Shaping a minibinder against PTS sugar transporter subunit IIA

An arginine projects from a strand of PTS sugar transporter subunit IIA, bringing a positive charge to a site otherwise built largely from helices and glycine-rich loops. This protein from Gammaproteobacteria was the target of an 87-residue helical minibinder. All structures and effects on binding described here came from prediction, with none measured in a laboratory.

Target sequence: MIAFEDIFNKERIACINRVSSKKRALEELSKLFTRGDSALAEHEVFNSFCDRERLGGTGLGHGVAIPHGRLPGLEGASCALIKLNEGVDYDVADNQPVDLICGLVVPEQYTDEHLVILSALAEMFSDTSMCARLRAARSSQKIHDLLVTWRPEDRRAAM

Starting binder: MTVEEREIEELERMFERAEEANDFLAAAEGILLYSVDLAQHSNLDVKEDRERLKELKKRVAKGEDPRKNAEEALEVYKRLVKRKLAQ

Structure prediction before any mutation:
Amino acid sequence: MIAFEDIFNKERIACINRVSSKKRALEELSKLFTRGDSALAEHEVFNSFCDRERLGGTGLGHGVAIPHGRLPGLEGASCALIKLNEGVDYDVADNQPVDLICGLVVPEQYTDEHLVILSALAEMFSDTSMCARLRAARSSQKIHDLLVTWRPEDRRAAM
Amino acid sequence: MTVEEREIEELERMFERAEEANDFLAAAEGILLYSVDLAQHSNLDVKEDRERLKELKKRVAKGEDPRKNAEEALEVYKRLVKRKLAQ
Repeated sequence: MIAFEDIFNKERIACINRVSSKKRALEELSKLFTRGDSALAEHEVFNSFCDRERLGGTGLGHGVAIPHGRLPGLEGASCALIKLNEGVDYDVADNQPVDLICGLVVPEQYTDEHLVILSALAEMFSDTSMCARLRAARSSQKIHDLLVTWRPEDRRAAM
Repeated sequence: MTVEEREIEELERMFERAEEANDFLAAAEGILLYSVDLAQHSNLDVKEDRERLKELKKRVAKGEDPRKNAEEALEVYKRLVKRKLAQ
């Protein structure tokens, strides 16, 4: 299991009241990846997410989306998370607005890291109790604490 | 059209776009992400499906034969949908 402490930084976590569109959500998410590390340009992150979205949307349903992409020049995976108080229309098949948006960027050469992390994120976001705690959190620090202490191995399959 | 039927159509379009873009690795990863989410949210804990997903994740991670892996990922997803609808 990838340790979320290693890929999430509280500087890349934001609580936002609302955004006007999916595109705006991806722009705000891309901005988070430039915090604490000036090697990434916002437009490169945004373009990577948009290129992936053209293949097919990254909304999972249940209010969750995991935009992702590959970028040159990275040494390791990085995540960012936005929690919206009001969900945004994300063209998801279940028509539920998305209020948990977790971005993932990985180095271009490291294919196995990408899928391991994506699978771990999907597993976490399938935990309804965890999502409820994330949605109730009022600060990026609280969200970070929840992310780094979540443990899939102890989770019951009770959903 | 049900949500599940829409998701299958979206994943079939993803496969087609991967063919046009020659990017079956991204398609395999995306379809597997949807399969993991469906299995977890629908409590589809069938040992055979879990073992197939685990093996498929390993092949995709190695980058081997990405078109075939994307095809298999789509078949696993369709099978999970069938199991969900049978509940």

Each round made one mutation in the reference, meaning the best design so far, and was judged against it.

Round 1 tried Val60→Met in the binder's third helix, and computed binding went down. Valine had rested against the target's Leu115, whereas the variant could not be placed reliably. The longer methionine may have been hard to accommodate there.

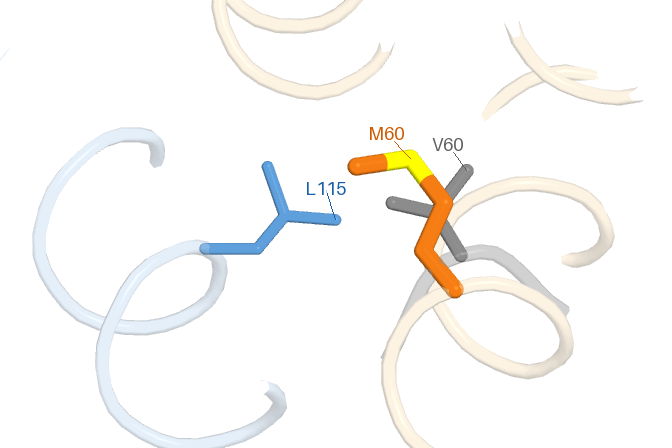
Val60→Met, overlaid on the earlier pose near Leu115, with the old side chain gray, the new one orange and target residues blue. The close-ups each come from a single predicted structure, whose polar contacts are dashed; the text counts only contacts that most of the models share.

In round 2, Ala26→Lys in the second helix lowered computed binding. Alanine had only grazed the target's Leu55. The variant had no dependable pose, so repulsion between lysine and the target's nearby Arg52 remained a guess.

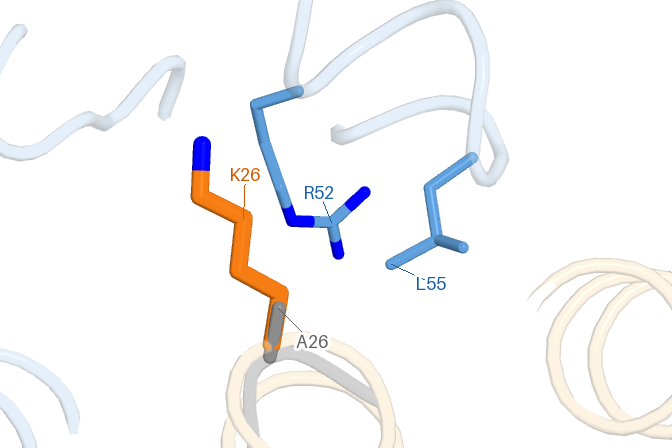
Ala26→Lys, overlaid on the earlier pose near the target's Arg52 and Leu55.

Computed binding went down with Glu29→Lys in round 3. This second-helix glutamate had formed a salt bridge with the strand arginine, the target's Arg70, and a hydrogen bond with its His114. Reversing the charge presumably turned attraction into repulsion, though the variant's placement was uncertain.

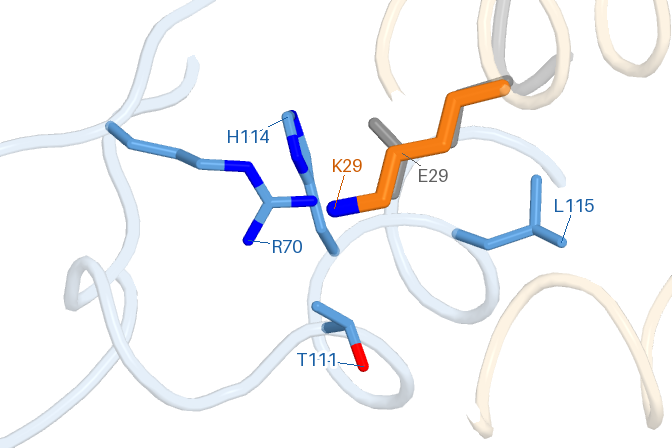
Glu29→Lys, overlaid on the earlier pose near the target's Arg70 and His114.

Round 4 brought Gln40→Val, also in the second helix, and computed binding went up. Glutamine had hydrogen-bonded to the target's Arg155, while valine packed against that residue and Ser126. Elsewhere, the binder's Asp37 gained a hydrogen bond to the target's His62, and its Lys57 left the target's Leu115. Compact packing apparently served better than a flexible polar link. Val40 entered the reference.

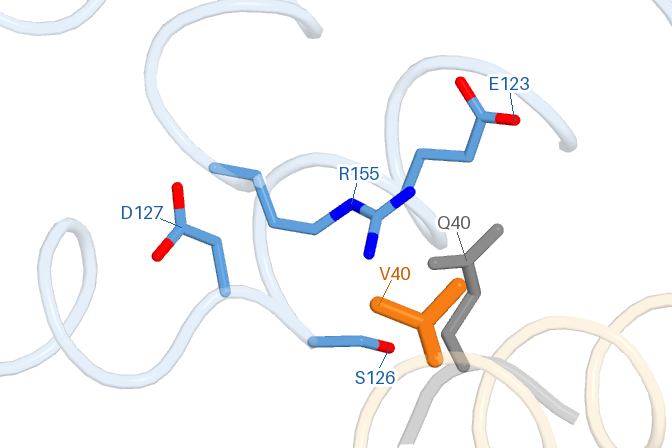
Gln40→Val beside the target's Glu123, Ser126 and Arg155.

With Glu29→Ala in round 5, computed binding fell sharply. In the updated reference, glutamate had paired with the target's Arg70 and leaned on Leu115. Alanine, uncharged and short, yielded no trustworthy pose, suggesting that merely avoiding repulsion was insufficient.

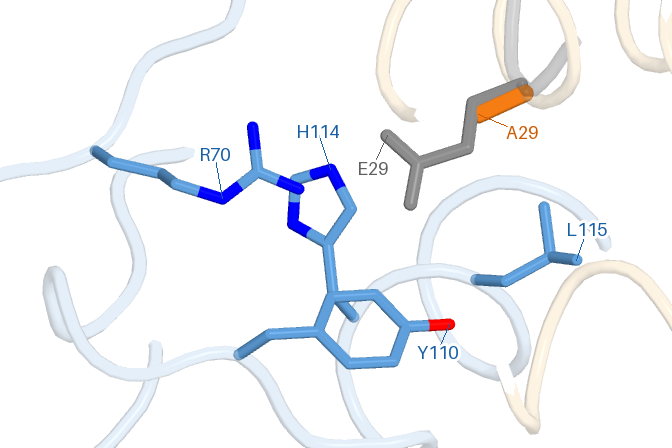
Glu29→Ala, overlaid on the earlier pose near the target's Arg70 and Leu115.

Round 6 tested Ala61→Arg in the third helix, and computed binding declined. Alanine had sat against the target's Asp112. Arginine might in principle pair with that acid, but no reliable complex emerged, perhaps because the gap suited something small.

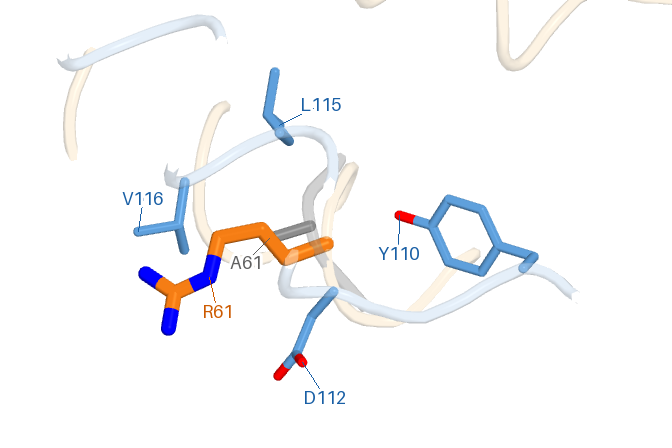
Ala61→Arg, overlaid on the earlier pose near the target's Asp112 and Leu115.

Glu29→Asn, in round 7, sent computed binding far down. Asparagine can form hydrogen bonds, but lacks the charge and reach with which glutamate met the target's Arg70. The pose was again uncertain, and polarity alone seemed a poor substitute.

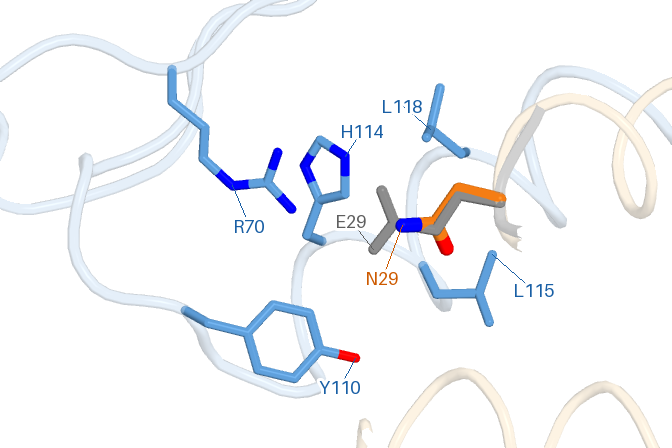
Glu29→Asn, overlaid on the earlier pose near the target's Arg70 and His114.

In round 8, Tyr34→Phe in the second helix raised computed binding. Tyrosine had hydrogen-bonded to the target's backbone at Gly57 and Gly59. Phenylalanine gave up those bonds but kept the packing on the target's Gly59 and Leu60, while the binder's Val40 lost touch with the target's Arg155. A hydroxyl must shed water to enter an interface, and its bonds may not have repaid that cost. Phe34 was carried forward.

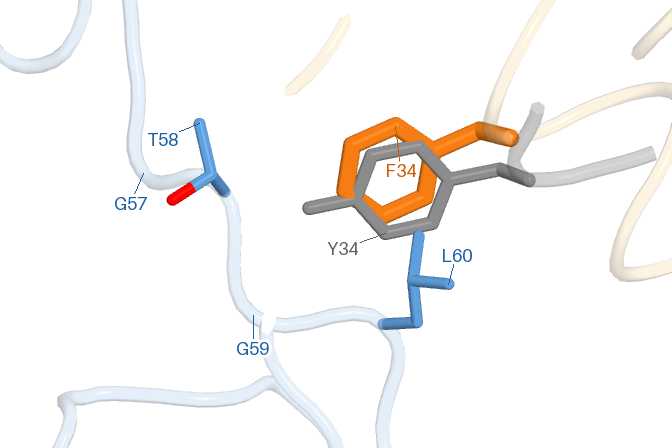
Tyr34→Phe beside the target's Gly57, Gly59 and Leu60.

Round 9 made Asp37→Phe, one helical turn along, and computed binding went up greatly. Aspartate had touched the target's Leu60 and hydrogen-bonded to His62. The ring packed against both and extended to Ala122, Phe125 and Ser126. The binder's Val36, Val40 and His41 also gained contact with the target's Ala122, Arg155 and Thr128, respectively. The likely explanation was that a large nonpolar group filled a fairly hydrophobic space between loop and helix, where a small acid had fitted poorly. Phe37 joined the reference.

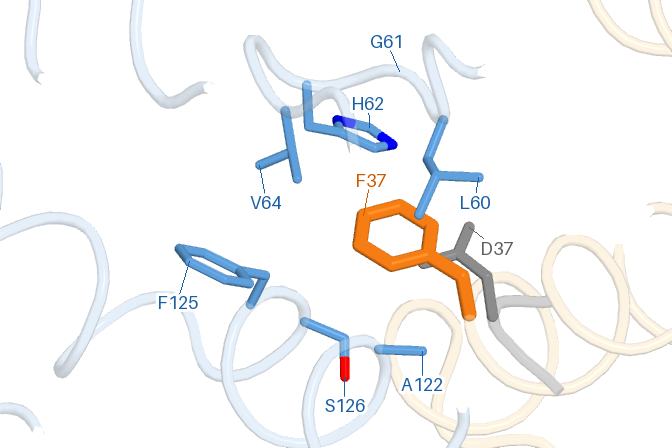
Asp37→Phe among the target's Leu60, His62, Ala122, Phe125 and Ser126.

Glu7→Gln in the first helix left computed binding essentially level in round 10. Both side chains lay against the target's Ala93, so charge seemed to matter little here. The reference kept glutamate.

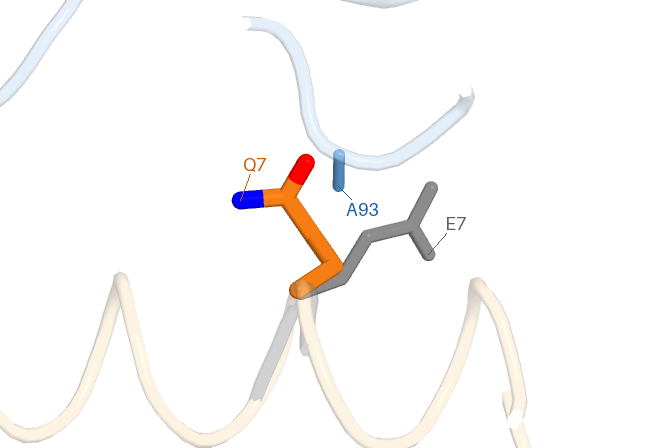
Glu7→Gln beside the target's Ala93.

Round 11 applied Glu29→Asn to the current reference, and computed binding dropped steeply. Glutamate had engaged the target's Arg70, His114 and Leu115. The variant adopted a different pose, with asparagine only brushing the target's Gly59, Val92 and Ala93. Even with both new phenylalanines, the binder appeared to need glutamate to hold its orientation.

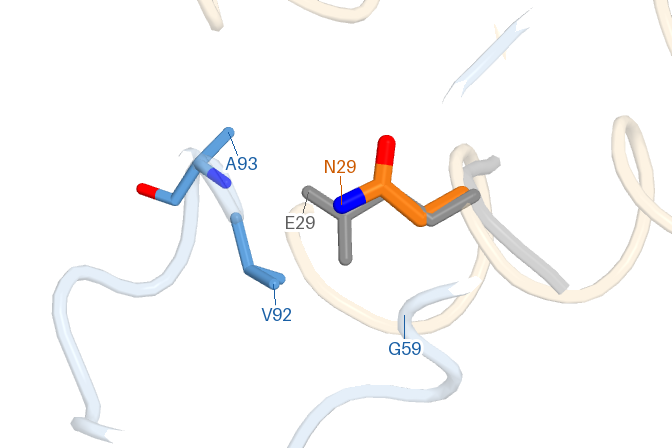
Glu29→Asn near the target's Gly59, Val92 and Ala93, with the old binder overlaid on the new pose.

Computed binding went down with Ala18→Tyr, a first-helix mutation, in round 12. Alanine had scarcely reached the target's Leu55, whereas tyrosine packed on it and hydrogen-bonded to its backbone. The binder's Asp23 also met that leucine, and its Lys57 bonded to the target's Ser119. However, the binder's Arg6 and Arg17 lost their packing on the target's Ala93 and Leu55, respectively. Disturbing the first helix may have outweighed the additions.

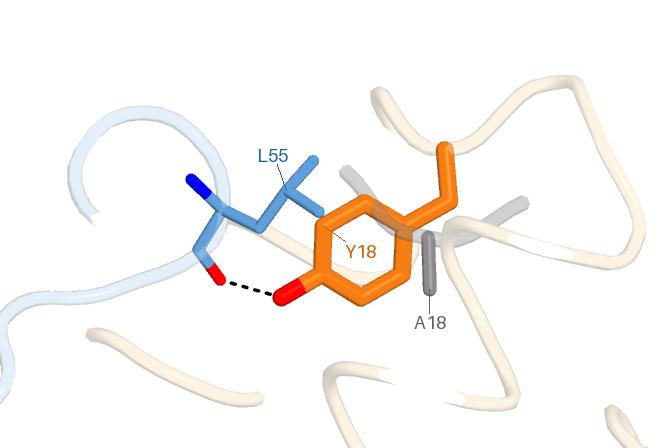
Ala18→Tyr beside the target's Leu55.

In round 13, His41→Tyr in the second helix made no appreciable difference to computed binding. Both rings packed against the target's His62, Ser126 and Thr128, and tyrosine's extra hydrogen bond to His62 brought no evident benefit. Histidine stayed.

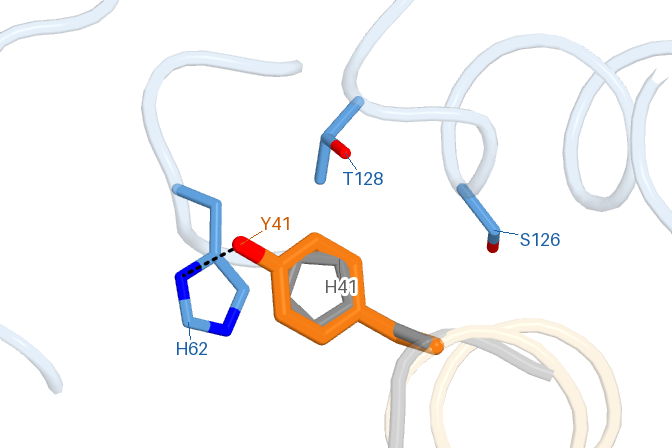
His41→Tyr beside the target's His62, Ser126 and Thr128.

Round 14 tried Leu33→Glu in the second helix, and computed binding went down heavily. Leucine had nestled among the target's Leu60, Ile66 and Leu118. Of these, glutamate kept only Leu118, while gaining a salt bridge to the target's Arg52 and a hydrogen bond to His68. The binder's Val36 moved from the target's Ala122 to Ser119, and its His41 left the target's Thr128. The polar bonds probably could not pay for burying a charge and losing hydrophobic packing.

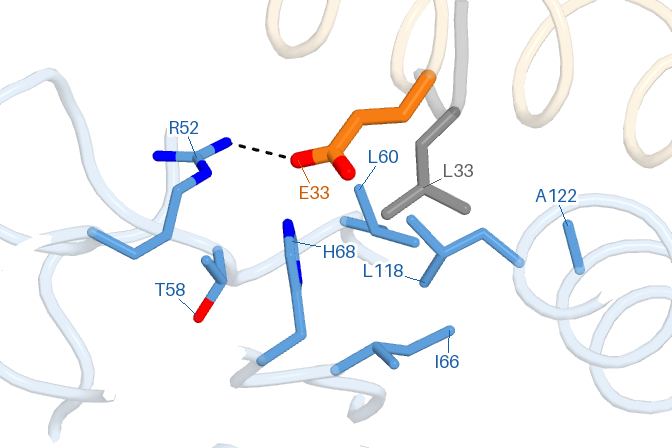
Leu33→Glu among the target's Arg52, Leu60, Ile66, His68 and Leu118.

Glu29→Ile produced a large fall in computed binding in round 15. Isoleucine packed on the target's Tyr110 and Leu115 but could not reproduce the bonds to Arg70 and His114. The pose shifted, separating the binder's Phe34 and His41 from the target's Gly59 and Thr128, respectively. As with every replacement here, loss of the negative charge was the likeliest cause.

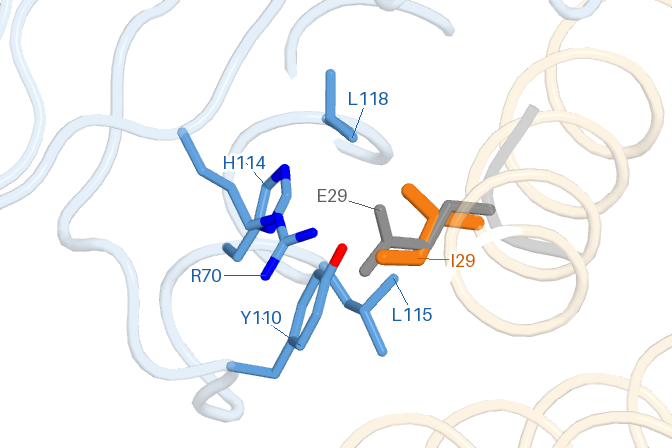
Glu29→Ile near the target's Arg70, Tyr110, His114 and Leu115.

Round 16 tested Ala18→Val, and computed binding sank markedly. Like alanine, valine only skimmed the target's Leu55. The binder's Asp23 gained contact with that leucine, while its Met14 and His41 lost the target's Gly56 and Thr128, respectively. These changes did not explain the size of the drop, and neither did bulk, since the larger tyrosine had cost less.

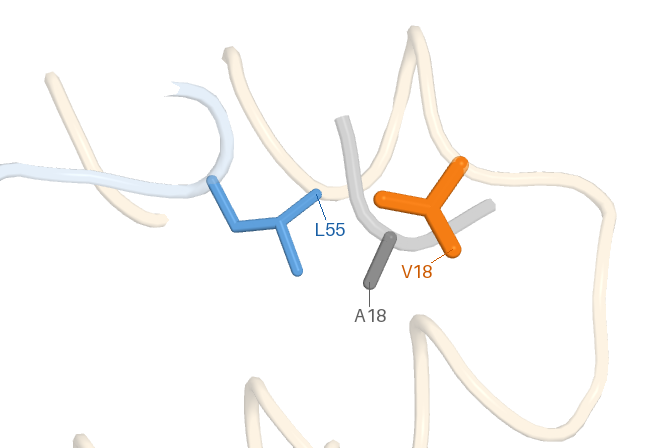
Ala18→Val beside the target's Leu55.

The best design overall came from round 9 and combined Gln40→Val, Tyr34→Phe and Asp37→Phe. Its computed binding was far above that of the start, and its interface was predicted with confidence.

Final binder: MTVEEREIEELERMFERAEEANDFLAAAEGILLFSVFLAVHSNLDVKEDRERLKELKKRVAKGEDPRKNAEEALEVYKRLVKRKLAQ

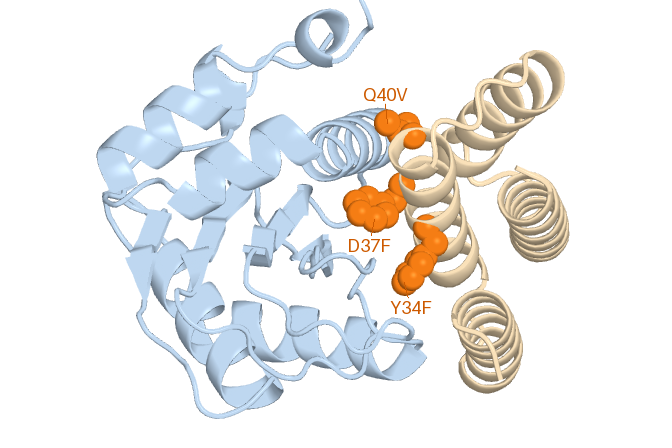
The whole final complex, with the target pale blue, the binder pale orange and side chains that differ from the start as orange spheres.

For this target, the predictions favored an interface carried by the binder's second helix, with one charged anchor beside a nonpolar face. The anchor was glutamate at binder position 29, facing the target's Arg70 and His114. The face called for leucine at 33 against the target's Leu60, Ile66 and Leu118, phenylalanine at 34 against its glycine-rich loop, phenylalanine at 37 reaching its Phe125, and a compact valine at 40 near its Ser126. Binder position 7 accepted glutamate or glutamine, and 41 histidine or tyrosine.

The predictions argued against replacing the anchor, putting an acid at binder position 33 or 37, or enlarging the binder's Ala18, Ala26, Val60 and Ala61, although the last three were each tested only once and gave uncertain poses. Where packing and an extra polar bond competed on the nonpolar face, they favored packing.